The target is metallo-beta-lactamase domain-containing protein 1.

Target sequence: MSLPRPPPPPPSRPVHTAPLGLSRIPGAPYAVEVLQEGYSRALPDGSTQADGSVTLLRGPRLTLVDTGGALGAGAAAGAAGSPGGAPGDISHVVCTHGHSDHAGNLNLFPGATLLVGFDLSQGEGLYLPHGLGSGAPYPIDPGHVEVLPTPGHTAAHTSVLVRGTALGTVLVAGDLFEREGDEGAWQALSEDPARQERSRRQALALADVVIPGHGPPFRVLRVGGAPSGAGSSQGQPVGGGDTSHP

Starting nanobody, numbered sequentially along the chain: QVQLQESGGGLVQAGGSLRLSCAASGRTSSIEAMGWFRQAPGKEREFVAAIFFIIRGTKYVDSVKGRFTISRDNSKNTVYLEMNSLKPEDTAVYYCGAVERWRGPANRPEGYDYWGQGTQVTVSS

The predicted pose of the binder on its target:
Amino acid sequence: MSLPRPPPPPPSRPVHTAPLGLSRIPGAPYAVEVLQEGYSRALPDGSTQADGSVTLLRGPRLTLVDTGGALGAGAAAGAAGSPGGAPGDISHVVCTHGHSDHAGNLNLFPGATLLVGFDLSQGEGLYLPHGLGSGAPYPIDPGHVEVLPTPGHTAAHTSVLVRGTALGTVLVAGDLFEREGDEGAWQALSEDPARQERSRRQALALADVVIPGHGPPFRVLRVGGAPSGAGSSQGQPVGGGDTSHP
Amino acid sequence: QVQLQESGGGLVQAGGSLRLSCAASGRTSSIEAMGWFRQAPGKEREFVAAIFFIIRGTKYVDSVKGRFTISRDNSKNTVYLEMNSLKPEDTAVYYCGAVERWRGPANRPEGYDYWGQGTQVTVSS
């Protein structure tokens, strides 16, 4: 007769989310503006129509996160025209990964510092060393905007963290999150689902708002916070894949 | 099991600096994050800062932003808290915590699986 096994650890509490309902998040020195809400929809013939979110970080280092697909240049072209009236006002373009629906309009920004996954480059084909692969975030604006490694969807996937907005910390996630409530869907699109799950859990512990790759922004709700009443909406759990027994 | 050992506390005058260290030992390969909390007498444990090991992000309580920096060394098992421009209200026992698995927001002590014994920081006027 063998000795009893130790009891399993207690189950993780799920993270709750809710739709944000806004496409612009005010802040200083940076505001976050979703220029194009990403989408993905399956068609009856088994194909998929999709495009990635395009997000502008409006502040001292004007930053575009993802550029959409090549045939849908409208949001990226608007950013290239810049509200300040001068071409090239965009200082940084970050493509969260190199998929065609996120990196399709890089050519519009020849004067910007470009990050595509872990590739850091500037005009004339100059590729620069960086610390992303060795565990250092890349600071676009230290203390305010930084690029984080968020591997799993692709090995060199990145997300952009914006601090100090009116809604706290915003993560422009790319396909780290396909959309709010994407459990059951995101794993099939992942190069490394186990690694992506770890990235997702850490992102939800860090961020107050997530802008996903193929859906509208959503809020990360604090577990154990004071309820606002019976009418409070609770989103589906996100990043909680733990199935441990009681 | 994981053991956490804090060091670097002490007595310092206001405006001064200290560097706290937290070394993790034992079964450390599954640790996903580490953080610092502090506790003044008669108060609850307050979040100070956290660092995430995969996504490499950091989080700070508002009262320490710009003064404290959390970092991780090349060993990947030691985390530091550089504390600059110290104020008397920073006086507390500082505890290191570690996370093996997601439990919610990083600023809640209930999300941390392991704790050190604490190190005293005293900031005199």
């Amino acid at each position: 007769m063998s000795l009893p096994r130790p009891p399993p650890p207690p189950p993780s509490r799920p993270v709750h989310t809710a739709p944000l309902g806004l496409s612009r998040i005010p802040g200083a020195p940076y505001a976050v503006e979703v220029l194009q809400e990403g989408y993905s929809r399956a068609l009856p013939d088994g194909s998929t129509q999709a495009d990635g979110s395009v997000t502008l970080l409006r502040g001292p280092r004007l930053t575009l996160v993802d550029t959409g697909g090549a045939l849908g240049a409208g949001a990226a072209a608007g950013a290239a025209g810049s509200p300040g009236g001068a071409p090239g006002d965009i200082s940084h373009v970050v493509c969260t990964h190199g998929h065609s629906d996120h990196a399709g309009n890089l050519n519009l920004f020849p004067g910007a510092t470009l990050l595509v996954g872990f590739d850091l480059s500037q005009g004339e084909g100059l590729y620069l060393p960086h610390g992303l692969g060795s565990g250092a975030p890349y600071p676009i604006d230290p203390g305010h905007v930084e690029v984080l490694p968020t591997p799993g969807h692709t090995a060199a996937h990145t997300s952009v963290l914006v601090r100090g907005t009116a809604l706290g910390t915003v993560l422009v996630a790319g396909d780290l999150f396909e959309r709010e409530g994407d459990e059951g869907a995101w794993q099939a699109l992942s190069e490394d689902p186990a690694r992506q799950e770890r990235s997702r859990r850490q992102a939800l512990a860090l961020a107050d708002v997530v802008i996903p790759g193929h859906g509208p922004p959503f809020r990360v709700l604090r577990v154990g916070g004071a309820p606002s009443g019976a009418g409070s909406s609770q989103g589906q759990p996100v990043g909680g894949g733990d199935t441990s027994h009681p | 099991q994981v053991q956490l050992q804090e060091s670097g506390g002490g007595l310092v005058q206001a405006g001064g600096s200290l560097r706290l260290s937290c070394a993790a030992s034992g079964r450390t390969s599954s640790i996903e994050a580490m953080g610092w909390f502090r506790q003044a007498p008669g108060k609850e444990r307050e979040f100070v800062a956290a660092i995430f090991f995969i996504i490499r992000g950091t989080k700070y309580v508002d009262s320490v932003k710009g003064r404290f920096t959390i970092s991780r060394d090349n060993s990947k098992n030691t985390v530091y808290l550089e504390m600059n421009s110290l104020k008397p209200e920073d006086t507390a026992v500082y505890y290191c915590g570690a996370v093996e698995r997601w439990r919610g927001p990083a600023n809640r002590p209930e999300g941390y699986d392991y704790w050190g014994q604490g190190t005293q920081v005293t900031v005199s006027s």

All structures and binding effects described here come from prediction, not laboratory measurement.

## Mutant 1

Q: What happens when the starting nanobody, our initial reference, takes I54K, I55V and N107D?

A: The mutant is predicted to bind far more weakly, and cannot be placed reliably. In the reference, CDR2 residues I54 and I55 cover the target's P151, Q202 and nearby residues, while N107 makes no lasting contact. Lysine near the target's R198 may be repelled, and valine may underfill its site.

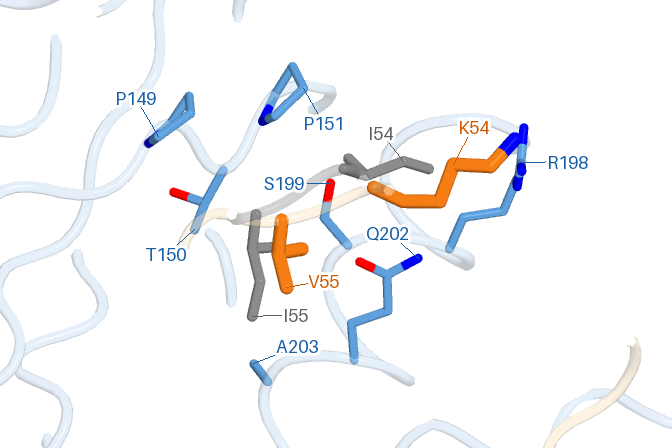
I54K and I55V overlaid on the earlier pose near target P151, R198 and Q202, with old side chains gray, new ones orange and target residues blue. The close-ups each come from a single predicted structure, whose polar contacts are dashed; the text follows the consensus of the predictions, so the two can differ.

## Mutant 2

Q: What about I54L with N107D?

A: The pair is predicted to be advantageous and becomes the reference. The pose shifts, and L54 keeps the backbone hydrogen bond to the target's Q202 while reaching its R195 and S199. In CDR3, D107 forms a salt bridge with the target's R222. Either swap could explain the gain, but the first mutant's trouble probably lay in CDR2.

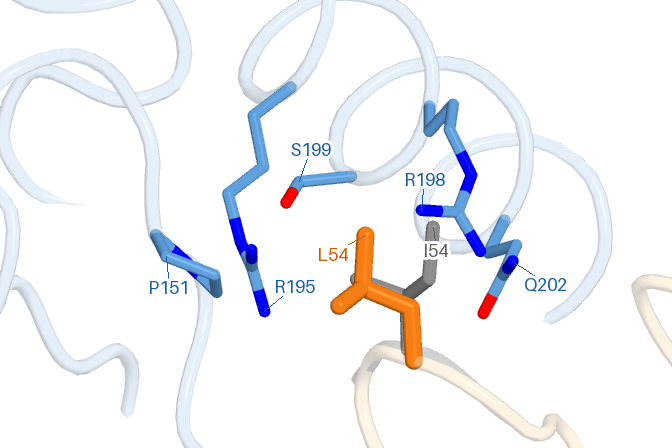
I54L among target P151, R195, R198, S199 and Q202.

## Mutant 3

Q: How does P105R in CDR3 fare?

A: It is predicted to bind more tightly, and is carried forward. Proline only grazed the target. In a shifted pose, arginine hydrogen-bonds to the backbone of target L204 and A207, forms a salt bridge with D208 and rests against V220 and R222. Its long, positive side chain seems well suited to this cluster of oxygen atoms.

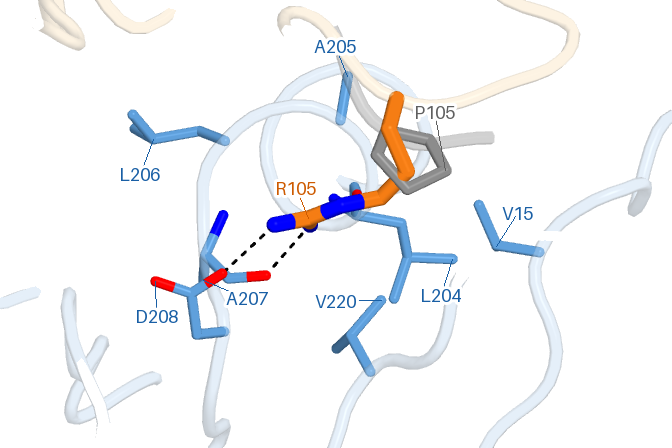
P105R beside target L204, A207, D208 and V220.

## Mutant 4

Q: What do E32N, G57F and R103S do together?

A: They are predicted to be severely damaging, leaving no dependable pose. Asparagine cannot reproduce the salt bridge from CDR1's E32 to the target's R201, and phenylalanine may crowd the target's L148 and L206, which G57 only brushed. R103 had little contact to lose. No swap can be singled out.

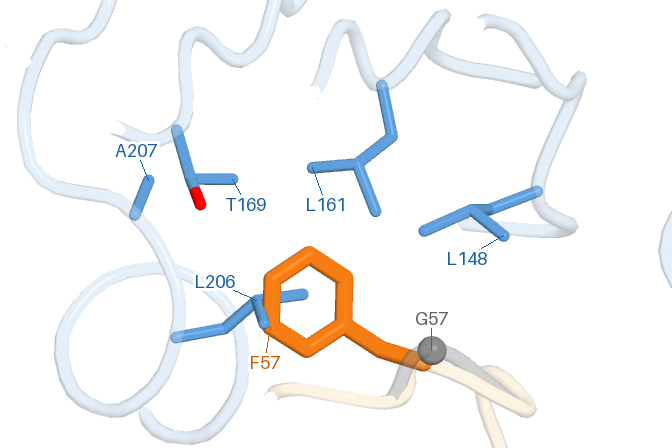
G57F overlaid on the earlier pose near target L148 and L206.

## Mutant 5

Q: And T58D with R105Y?

A: Much weaker binding is predicted. In CDR2, D58 turns threonine's side-chain hydrogen bond with the target's R163 into a salt bridge, but sits near the target's negative E146. Y105 contacts target R222 yet gives up arginine's links to L204, A207 and D208. The pose moves, and the binder's A106 loses its backbone bond to target A205.

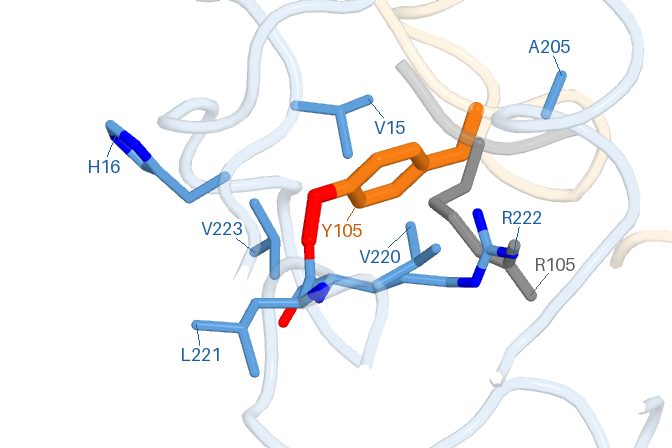
R105Y near target A205, V220 and R222, with the old binder overlaid on the new pose.

## Mutant 6

Q: What does F52W do in CDR2?

A: This swap alone is predicted to be highly damaging, and the complex becomes uncertain. F52 lies against Q202, A205 and L206 on a target helix. Tryptophan is also aromatic, but is probably too bulky there.

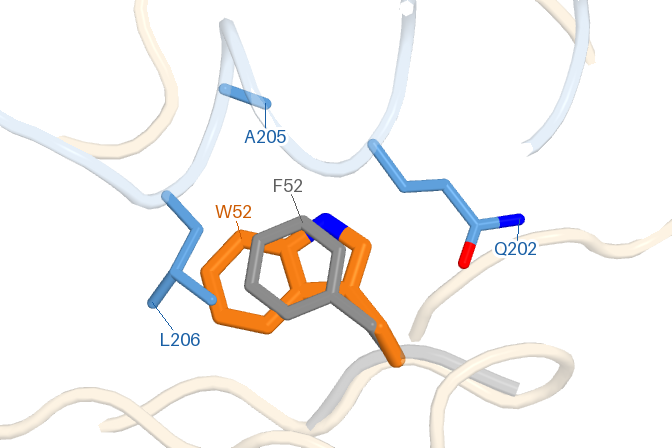
F52W overlaid on the earlier pose beside target Q202, A205 and L206.

## Mutant 7

Q: How do F53M and K59Y fare in the same loop?

A: The mutant is predicted to bind far more weakly, with no trustworthy placement. F53 only skimmed the target's Q202, whereas K59 bonded to the backbone of target L206 and paired with D208. Losing that charge may matter, though F53 could also help shape the loop.

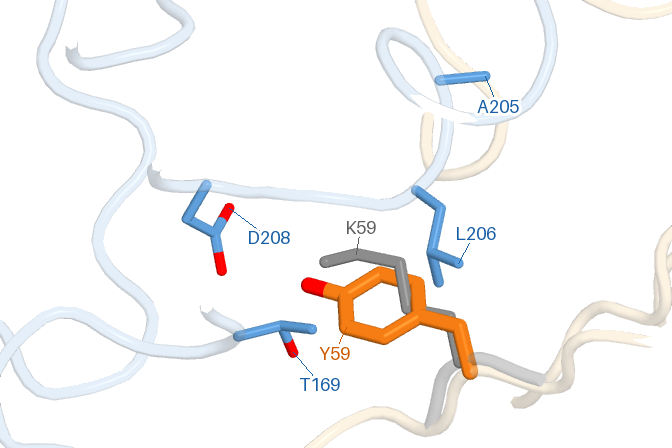
K59Y overlaid on the earlier pose near target L206 and D208.

## Mutant 8

Q: What if K59Y comes with W102F instead?

A: This pair is also predicted to be very damaging. Y59 still touches the target's L206 and hydrogen-bonds to its R222, but loses lysine's backbone bond and salt bridge. In CDR3, the smaller F102 no longer reaches target R201. Suspicion falls on the recurring K59Y, although it is never tested alone.

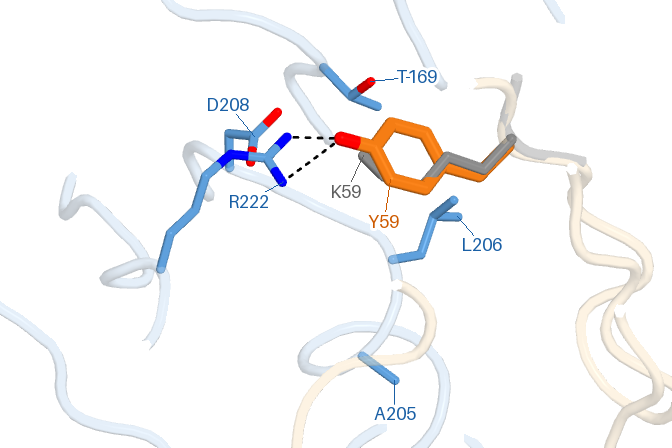
K59Y among target L206, D208 and R222.

## Mutant 9

Q: Does R103T in CDR3 change anything?

A: It is predicted to be tolerated, with no clear gain, so the reference stays. Both side chains merely brush the target around P14 and V15, suggesting that this position contributes little.

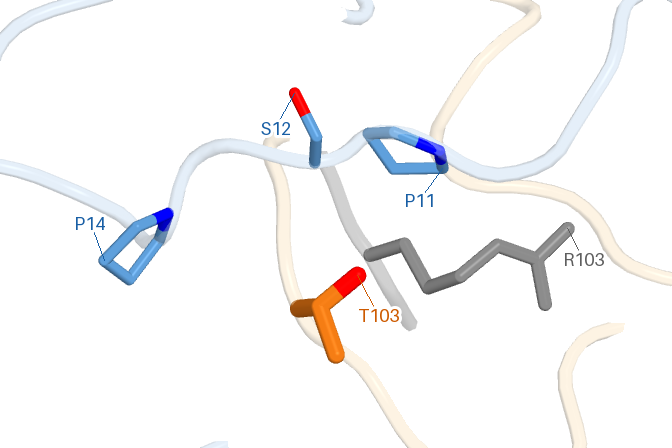
R103T near target P11, S12 and P14.

## Mutant 10

Q: What does R105M do?

A: Binding is predicted to be far weaker. Methionine is long but uncharged, and retains only the contact with target R222. The pose shifts, and the binder's K59 and A106 lose their bonds to the target backbone. With proline and tyrosine also faring worse, arginine's polar tip appears to be what counts.

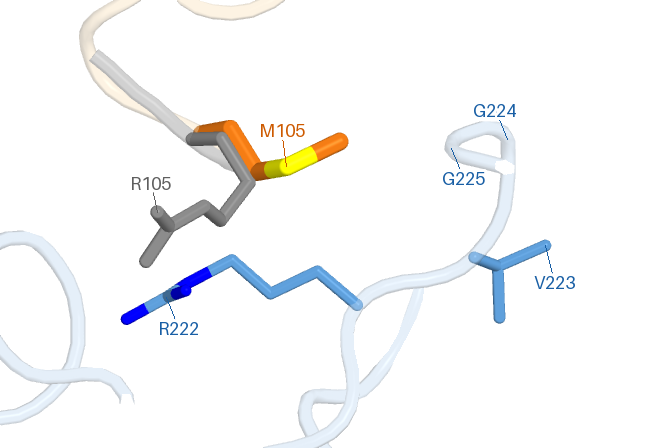
R105M near target R222 and V223, with the old binder overlaid on the new pose.

## Mutant 11

Q: What follows from G57A, R101E and R108E?

A: The trio is predicted to bind more tightly and becomes the reference. A57 settles against the target's L148. In CDR3, E101 gives up a salt bridge with target E197 but ends the like-charge pairing with R201, while E108 turns a like-charge pairing with target R222 into a salt bridge. The pose shifts, costing the binder's T58 and K59 some hydrogen bonding. Better charge matching is a plausible reason for the gain, though no swap is isolated.

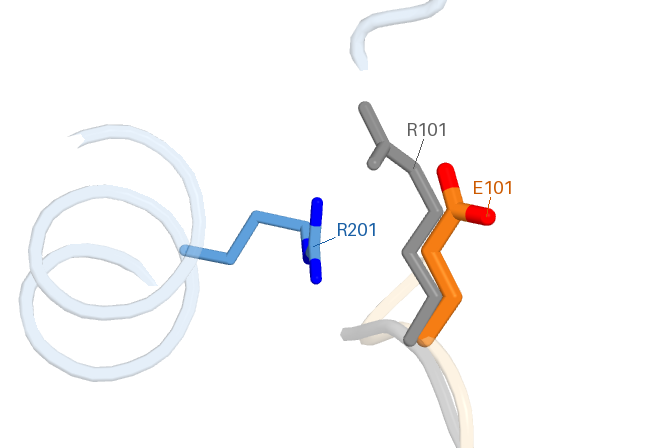
R101E beside target R201, with the old binder overlaid on the new pose.

## Mutant 12

Q: What about S29D in CDR1?

A: The swap is predicted to be neutral and is not kept. Although the pose shifts, neither serine nor aspartate engages the target consistently, so the added charge has no evident partner.

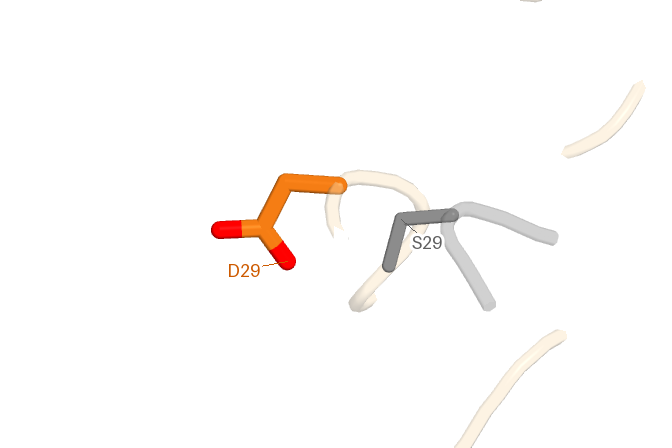
S29D, with no target residue close enough to draw.

## Mutant 13

Q: How do F52L, R105Y and Y112I fare together?

A: They are predicted to be strongly damaging. L52 keeps contact with target Q202 but loses A205 and L206. Y105 again forfeits arginine's polar links, now lying against target R13, V15 and A205 in a shifted pose. Position 112 makes no lasting contact either way, so the other swaps are likelier causes.

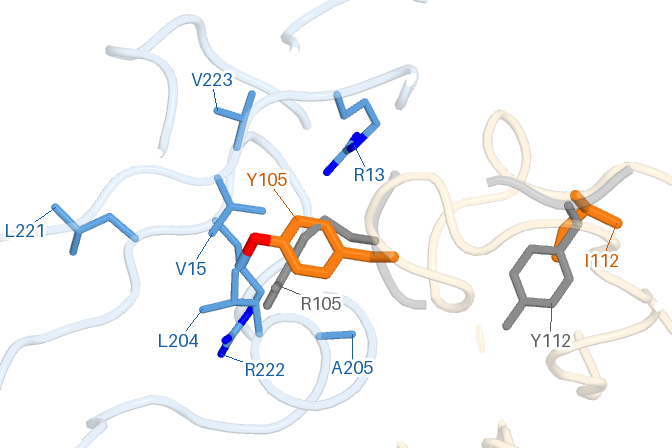
R105Y and Y112I, with target R13, V15 and A205 drawn and the old binder overlaid on the new pose.

## Mutant 14

Q: What does R103T do in the current reference?

A: Again it is predicted to be tolerated without clear benefit, and is not kept. The pose shifts and T103 gains a backbone hydrogen bond to target V15, but that extra contact brings no evident advantage.

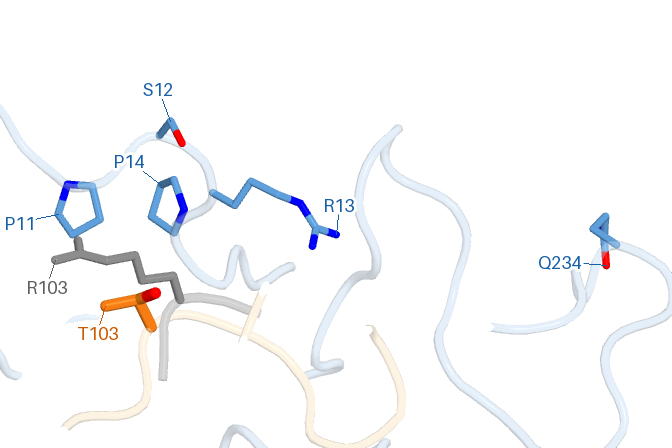
R103T near target P11, S12, R13 and P14.

## What the predictions favor

The best design is mutant 11, carrying I54L, G57A, R101E, P105R, N107D and R108E. It has a confidently modelled interface and is predicted to bind far more tightly than the start.

Final sequence: QVQLQESGGGLVQAGGSLRLSCAASGRTSSIEAMGWFRQAPGKEREFVAAIFFLIRATKYVDSVKGRFTISRDNSKNTVYLEMNSLKPEDTAVYYCGAVEEWRGRADEPEGYDYWGQGTQVTVSS

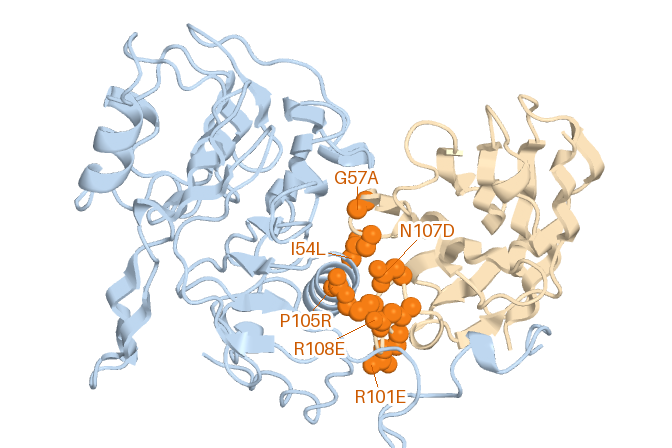
The final complex, with the target pale blue, the binder pale orange and side chains changed from the start as orange spheres.

The predictions favor hydrophobic binder residues along the target's R195–L206 helix: F52, L54, I55 and W102, with a small side chain at 57 beside target L148. They favor acidic residues facing the target's arginines, with E32 and E101 near R201, and D107 and E108 at R222. Most of these preferences rest on combined swaps.

The clearest requirement is arginine at binder position 105, reaching target D208 and the backbone of L204 and A207. Positions 29 and 103 appear permissive. The predictions argue against tryptophan at 52 and methionine at 105 and, less directly, against leucine at 52, lysine at 54, phenylalanine at 57 and tyrosine at 59 or 105.